Mutating a nanobody against the TrfB transcriptional repressor

The target was the TrfB transcriptional repressor protein domain-containing protein from Pseudomonadota, possibly a single domain of it: MRGKKRLTAQEFETIRPYLSRLKERNIHAIYQILVEGRKQTDVADELGVTTKAVSQMVGKAWQSHIERGERPEGWMSLSVTLPPDMAEIVKDMERKARENLTKGHS

The starting nanobody, numbered sequentially rather than by an antibody scheme, was: EVQLVESGGGLVQAGGSLRLSCAASGSISNFYMSRWYRQAPGKQRELVASIYSDGFTIYVDSVKGRFTISRDNAENTLYLQMNSLKPEDTAVYYCWDSVDRSYEISYWGQGTQVTVSS

All structures and outcomes described here were computed, and none was measured in an experiment.

The first mutant combined Tyr32→Phe, Tyr52→Val and Asp54→Tyr in the nanobody. Tyr32 in CDR1 had hydrogen-bonded to target Arg16 and Glu24, while in CDR2, Tyr52 bonded to target Glu13 and Arg16, and Asp54 lay near the similarly charged target Glu24. Predicted affinity was far lower, and the starting design was kept. No reliable pose emerged. Losing both tyrosine hydroxyls may have outweighed any relief of charge repulsion.

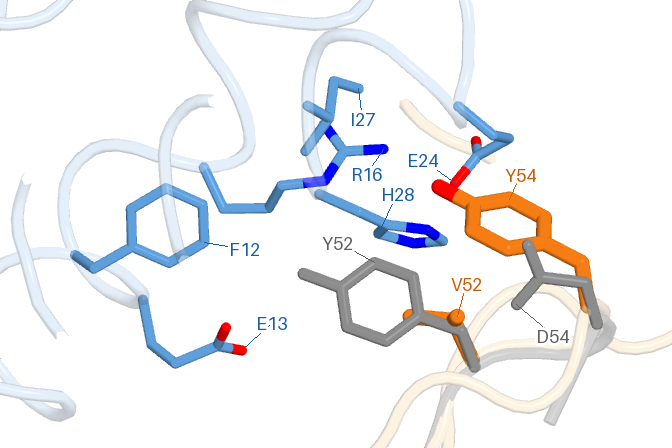
Tyr52→Val and Asp54→Tyr are overlaid on the earlier pose near target Glu13, Arg16 and Glu24, with old side chains gray, new ones orange and target residues blue. In every panel, a dashed line is a polar contact in that particular model; a bond that most other predictions lack is treated as absent in the text.

Next came Tyr32→Arg, Phe56→Met and Arg101→Lys. Besides Tyr32's hydrogen bonds, these affected Phe56 in CDR2, which rested against target His28 and Tyr31, and Arg101 in CDR3, which paired with target Glu24 and bonded to the backbone of target Ser20 and Leu22. The mutant scored far below the start and was dropped. Its placement was uncertain, but lysine plausibly could not reproduce the spread of bonds made by arginine's broad guanidinium group.

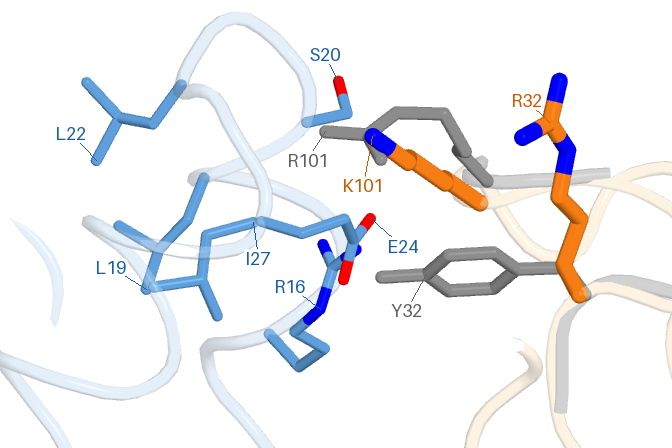
Arg101→Lys and Tyr32→Arg are overlaid on the earlier pose beside target Arg16, Ser20, Leu22 and Glu24.

The third mutant carried Ser50→Lys, Tyr52→Thr and Tyr103→Thr. Ser50 in CDR2 shared target Glu13 with Tyr52 as a hydrogen-bond partner, and Tyr103 in CDR3 leaned on target Arg16 and Pro17. Predicted binding was greatly reduced, so the start remained the best design so far. The complex could not be placed with confidence. Threonine was probably too short to replace Tyr52, and lysine may have been too long for position 50.

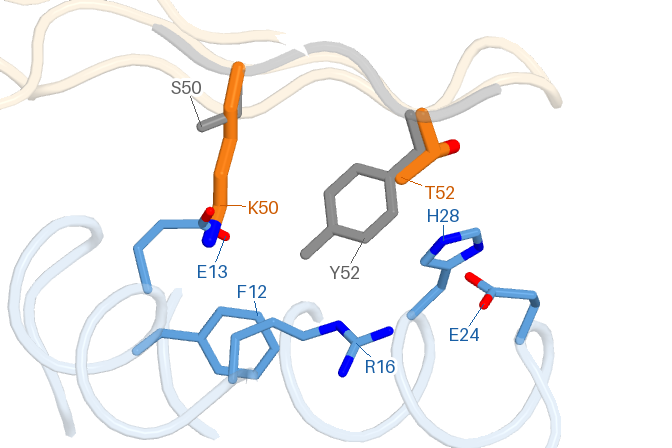
Tyr52→Thr and Ser50→Lys are superimposed on the earlier pose near target Glu13 and Arg16.

Tyr59→Phe, Arg101→Asp and Ser102→Met altered the salt-bridging arginine and two peripheral residues. Tyr59 in CDR2 only grazed target Ala9 and Tyr31, as Ser102 in CDR3 did target Pro17 and Ser20. This was a much poorer predicted binder and was set aside. It had no dependable pose. The charge reversal was the likeliest cause, since aspartate would repel target Glu24.

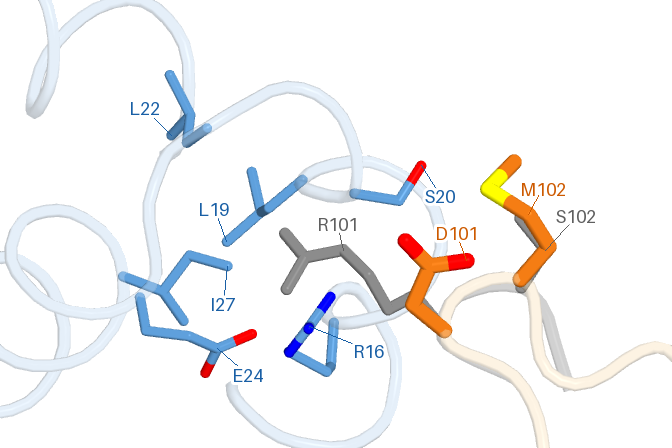
Arg101→Asp and Ser102→Met are overlaid on the earlier pose near target Ser20, Leu22 and Glu24.

The fifth mutant paired Tyr52→Phe with Ile58→Leu. Tyr52 offered its hydroxyl to the target's Glu13 and Arg16, and Ile58 in CDR2 nestled against target Phe12, Glu13 and Tyr31. The modelled interaction became far weaker, and neither mutation was kept. Although both were conservative, the binding mode was no longer well defined. The missing hydroxyl, leucine's different branching, or both could have been responsible.

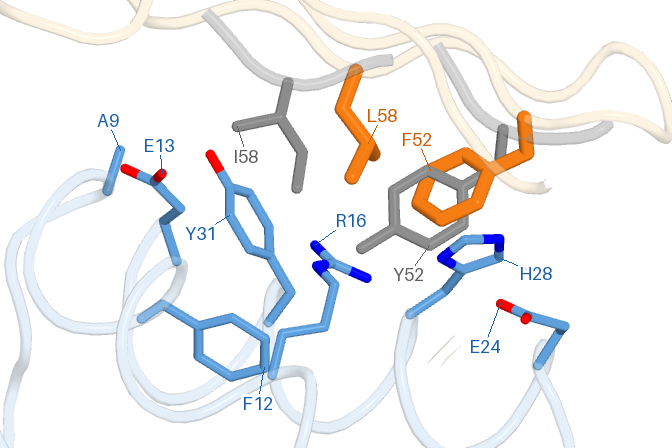
Tyr52→Phe and Ile58→Leu are shown with target Phe12, Glu13, Arg16 and Tyr31.

Ser50→Tyr and Ser102→Asp replaced one serine bonded to target Glu13 and another at the fringe of the interface. The mutant scored far below the start and was discarded. With no trustworthy pose, one could only infer that an aromatic ring crowded the space beside Glu13, though the added negative charge may also have mattered.

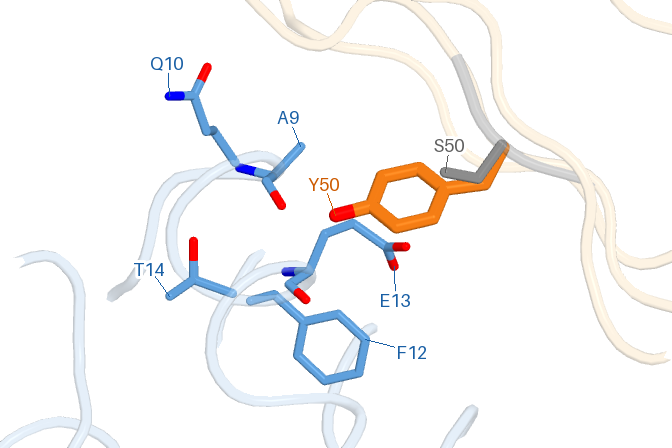
Ser50→Tyr is overlaid on the earlier pose near target Gln10, Phe12 and Glu13.

The seventh mutant introduced Val99→Pro and Tyr103→Leu in CDR3. Val99 had no persistent contact with the target, whereas Tyr103 lay against its Arg16 and Pro17. Predicted affinity was much higher, and this became the best design so far, the parent of the following mutants. Leu103 kept the same packing partners, Pro99 made no steady contact, and the backbone of Arg101 gained a hydrogen bond to target Ser20. Proline may have stiffened the loop in a useful shape, or leucine may have fitted more neatly, but their effects were not separated.

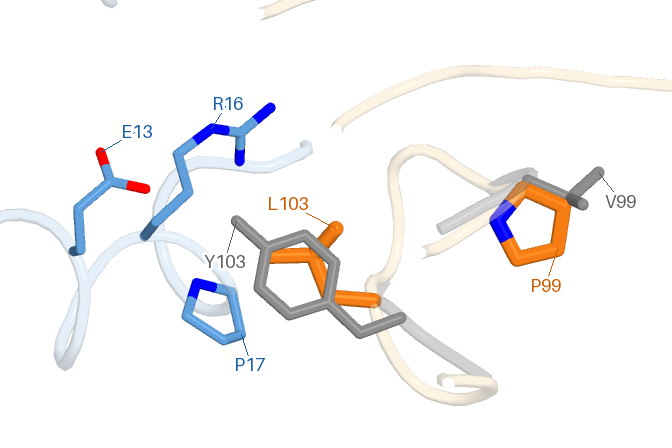
Tyr103→Leu and Val99→Pro are shown with target Glu13, Arg16 and Pro17.

Arg101→Met and Ser102→Gln followed. Arg101 still engaged target Ser20, Leu22 and Glu24, and Ser102 just brushed Ser20. Predicted binding was sharply reduced, and both mutations were dropped. Met101 retained the bond from its own backbone but lost the salt bridge and the bonds to the target backbone, while Gln102 stayed peripheral. Tyr52 gained packing against target Glu24 and His28 but lost its bond to Glu13. Arginine's charged tip thus appeared to anchor the wider interface.

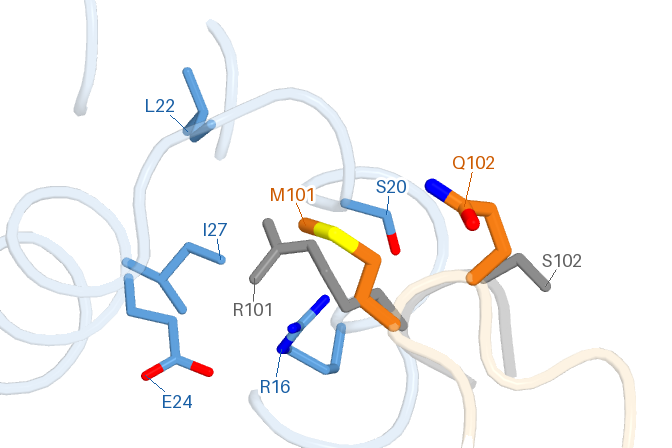
Arg101→Met and Ser102→Gln are shown beside target Ser20, Leu22 and Glu24.

Tyr32→Ser, Tyr52→Arg and Phe56→Trp changed both tyrosines bonded to target Arg16, along with the ring lying on target His28 and Tyr31. The result was a far poorer predicted binder and was not retained. No clear pose was found. Serine probably could not reach Tyr32's partners, and Arg52 would have brought positive charge close to target Arg16.

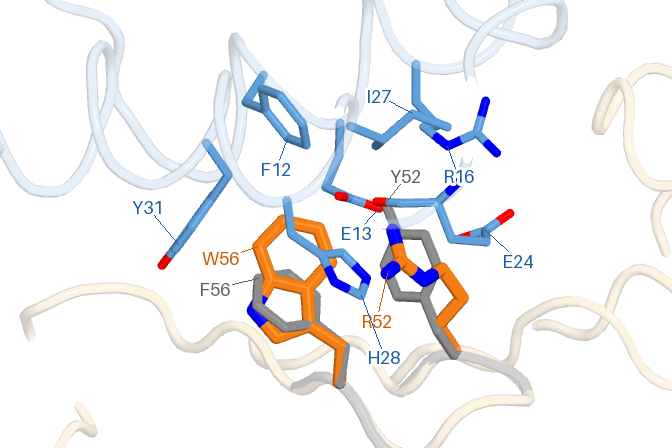
Tyr52→Arg and Phe56→Trp are overlaid on the earlier pose near target Glu13, Arg16, His28 and Tyr31.

The tenth mutant contained Arg35→Gln, Tyr52→Phe and Arg101→Gly. Arg35 in CDR1 formed a salt bridge with target Glu13, which Tyr52 also bonded, and Arg101 formed one with target Glu24. Predicted affinity fell steeply, leaving the seventh mutant in place. The docking was unreliable, plausibly because both target glutamates had lost their positive partners.

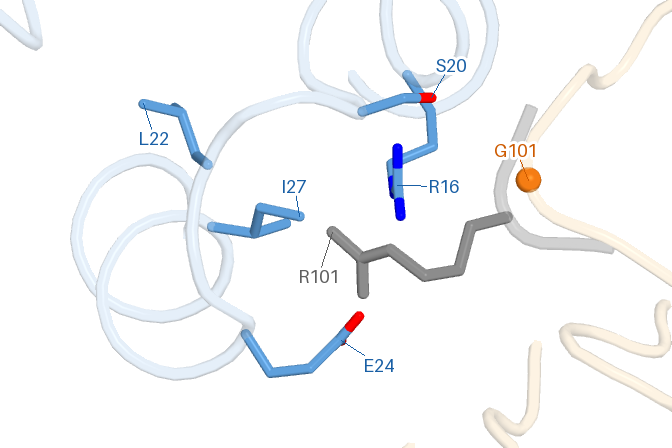
Arg101→Gly is superimposed on the earlier pose beside target Ser20, Leu22 and Glu24.

Asn30→Ser, Met33→Val and Ser102→Thr came next. In CDR1, Asn30 made no lasting target contact and Met33 touched target Arg16, while Ser102 skimmed target Ser20. Predicted binding was improved, and all three were carried forward in the new best design so far. Neither Ser30 nor Val33 contacted the target steadily, Thr102 lightly touched its Pro17 and Ser20, and Tyr52 gained packing against Glu13. The smaller Val33 may have let Tyr52 settle, but the contacts did not clearly explain the gain.

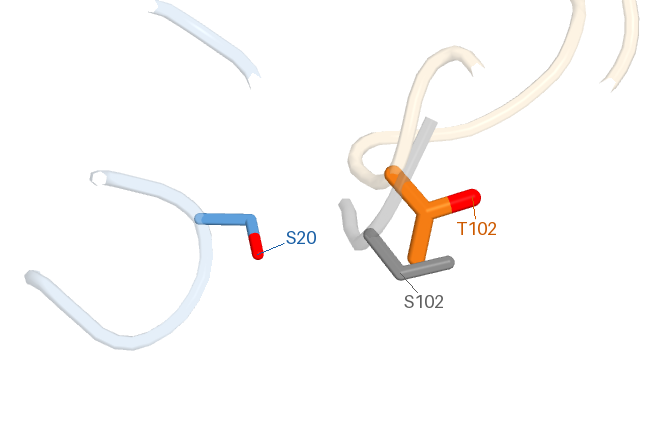
Ser102→Thr is shown next to target Ser20.

The twelfth mutant combined Arg35→Leu, at the salt bridge to target Glu13, with Leu103→Pro, at the contact with target Pro17. The modelled interaction was much weaker, and the pair was rejected. The nanobody adopted a different pose, with Leu35 against target Glu13 and Arg16, and Pro103 against target Thr14 and Tyr18. Loss of the charge pair, or a reshaped CDR3, may have released the original orientation.

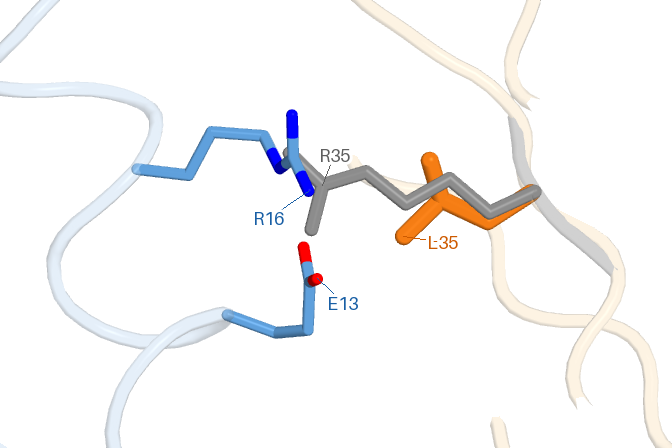
Arg35→Leu is shown near target Glu13 and Arg16, with the earlier binder overlaid on the mutant's pose.

Phe56→Arg, Ile58→His and Tyr59→Asp altered the stretch of CDR2 facing target Tyr31. Phe56 also met target His28, Ile58 met target Phe12 and Glu13, and Tyr59 made only glancing contact. This mutant scored far below the best design so far and went no further. Its pose was unresolved. Polar and charged groups were probably ill suited to this largely aromatic patch.

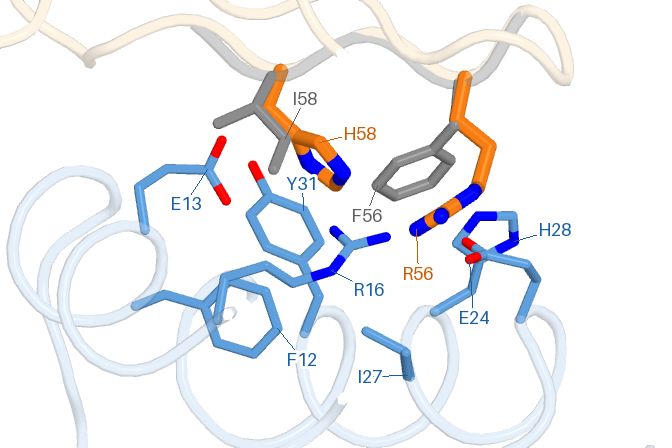
Ile58→His and Phe56→Arg are overlaid on the earlier pose near target Phe12, His28 and Tyr31.

Ser30→Asn, Val33→Gln and Thr57→Ile changed CDR1 and CDR2 residues that had no consistent target contact. Predicted binding was essentially unchanged, and the eleventh mutant was kept. Gln33 formed a hydrogen bond to target Glu13, while Asn30 and Ile57 stayed clear of the target. However, Tyr52 and Ile58 no longer packed against Glu13, and framework Lys64 lost a salt bridge to target Glu36. The gain and the losses may have cancelled.

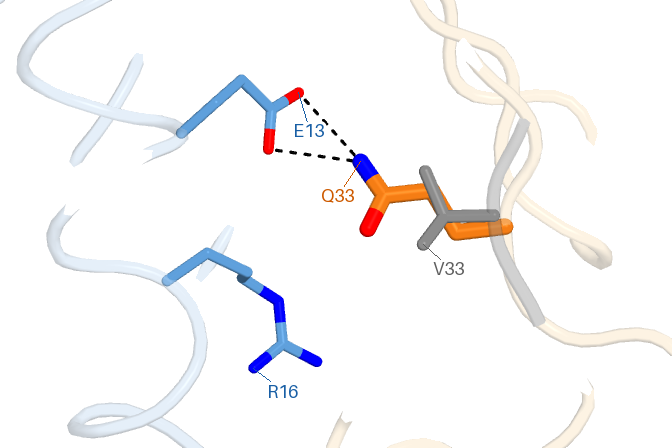
Val33→Gln is shown with target Glu13 and Arg16.

The fifteenth mutant carried Phe56→Tyr, Ile58→Phe and Leu103→Ile. The old residues supplied nonpolar packing, Phe56 and Ile58 around target Tyr31 and Leu103 at target Pro17. Predicted affinity was far lower, and none was adopted. No convincing pose remained. Together with the earlier Ile58→Leu mutant, this suggested that the patch required a particular shape as well as hydrophobicity, though no mutation was isolated.

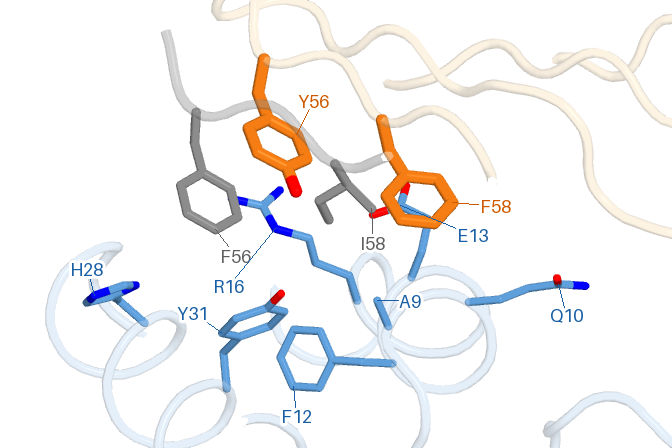
Ile58→Phe and Phe56→Tyr are shown with target Phe12, Glu13, His28 and Tyr31.

Arg35→Lys was then paired with Asp54→Phe. Arg35 both packed against and ion-paired with target Glu13, and Asp54, though near the negative target Glu24, now hydrogen-bonded to target His28. This was a poorer predicted binder and was not kept. Lys35 preserved the salt bridge but not the packing, Phe54 traded the His28 bond for contact with Glu24, and the bridge from Lys64 to target Glu36 disappeared. Keeping the charge may explain why the decline was milder than in the other Arg35 mutants.

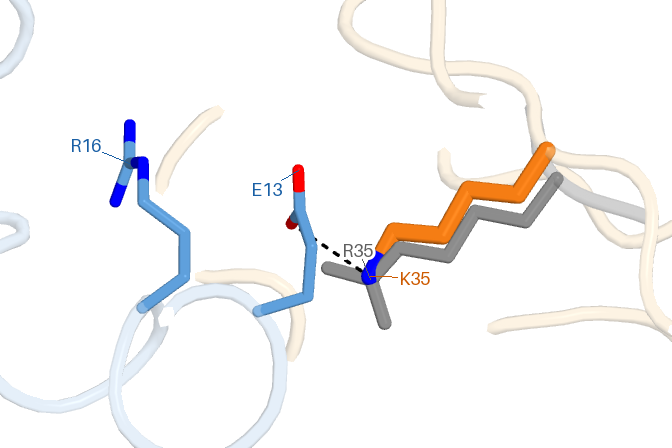
Arg35→Lys is shown beside target Glu13 and Arg16.

Tyr52→Lys, Asp54→Asn and Arg101→Tyr involved the residues bonded, respectively, to target Glu13 and Arg16, to His28, and to Ser20, Leu22 and Glu24. The modelled interaction weakened greatly, so the best design so far stood. The mutant lacked a credible pose. Tyrosine could not supply Arg101's charge, and lysine was unlikely to bridge an acid and a base as Tyr52 had.

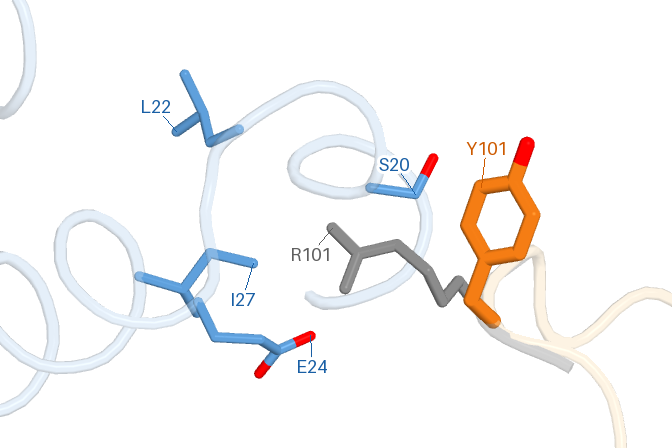
Arg101→Tyr is overlaid on the earlier pose near target Ser20, Leu22 and Glu24.

Tyr52→Phe and Arg101→Phe placed plain aromatic rings at the sites that bonded to target Glu13 and Arg16 and to the region around target Glu24. Predicted binding was heavily reduced, and the mutant was abandoned. Its orientation was uncertain, probably because nonpolar bulk could not replace directional hydrogen bonds and a salt bridge.

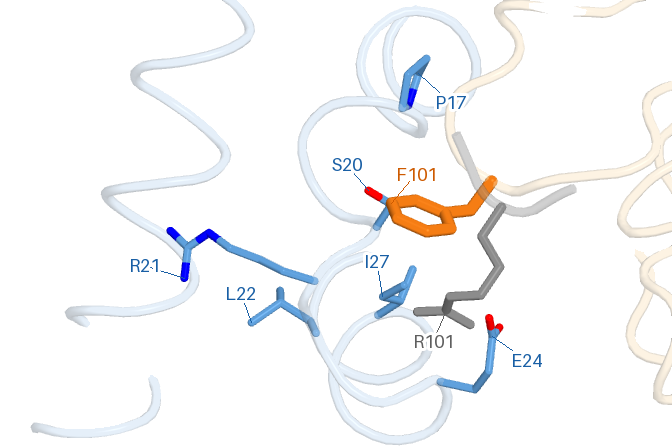
Arg101→Phe is superimposed on the earlier pose near target Ser20, Arg21, Leu22 and Glu24.

Ser50→Arg and Tyr52→Lys exchanged two hydroxyl-bearing partners of target Glu13 for positive side chains. The mutant scored far below the best design so far and was dropped. Again no firm pose was obtained. Glu13 already had Arg35 as a partner and lay near the target's own Arg16, so further long cations probably added crowding and repulsion.

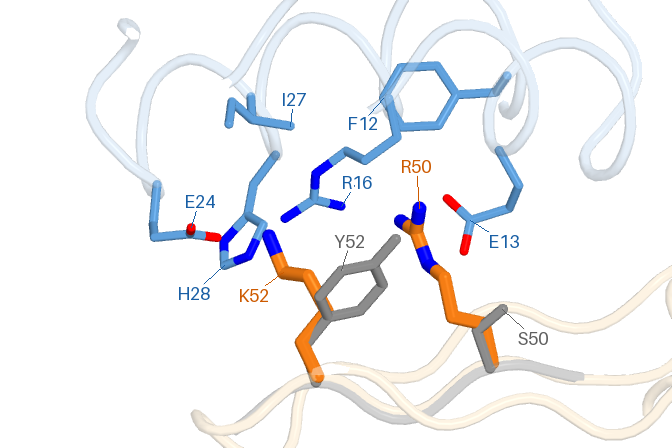
Tyr52→Lys and Ser50→Arg are overlaid on the earlier pose near target Glu13 and Arg16.

The best design overall was the eleventh mutant, carrying Asn30→Ser, Met33→Val, Val99→Pro, Ser102→Thr and Tyr103→Leu. Its predicted affinity was far higher than that of the start, although its modelled interface was only moderately confident.

Its sequence was: EVQLVESGGGLVQAGGSLRLSCAASGSISSFYVSRWYRQAPGKQRELVASIYSDGFTIYVDSVKGRFTISRDNAENTLYLQMNSLKPEDTAVYYCWDSPDRTLEISYWGQGTQVTVSS

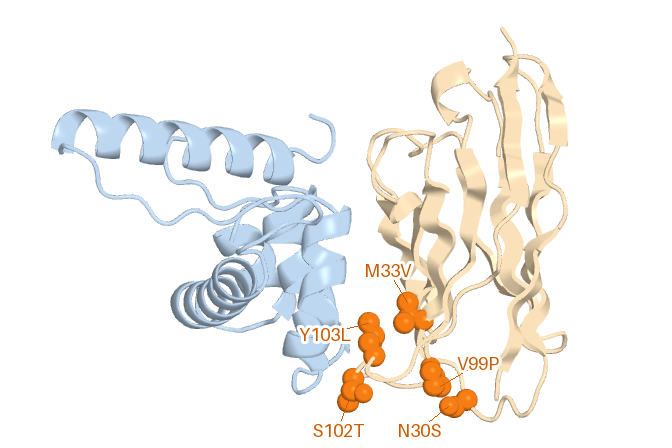
The whole final complex is shown with the target pale blue, the nanobody pale orange and the side chains that differ from the start as orange spheres.

Against this target, the predictions favored a polar network around the helical residues Glu13, Arg16 and Glu24. On the nanobody, this meant arginine at 35 and a small hydroxyl side chain at 50 for Glu13, and tyrosines at 32 and 52, whose hydroxyls could bond to both an acid and a base. It also meant arginine at 101, to reach Glu24 and the target backbone at Ser20 and Leu22. Beside this network, the target's Phe12, His28 and Tyr31 were best matched by the nanobody's Phe56 and Ile58. Framework Leu47 added packing near target Gln10, while Asp54 and Lys64 made polar contacts with target His28 and Glu36.

The predictions disfavored long or bulky residues at 50, loss of positive charge at 35, and replacement of Tyr32, Tyr52, Phe56, Ile58 or Arg101, even by close relatives. Because mutations always came in groups, these preferences remained inferences. The modelled gains came from leaving that core intact and adjusting its surroundings, most strongly with proline at 99 together with leucine at 103 against target Pro17.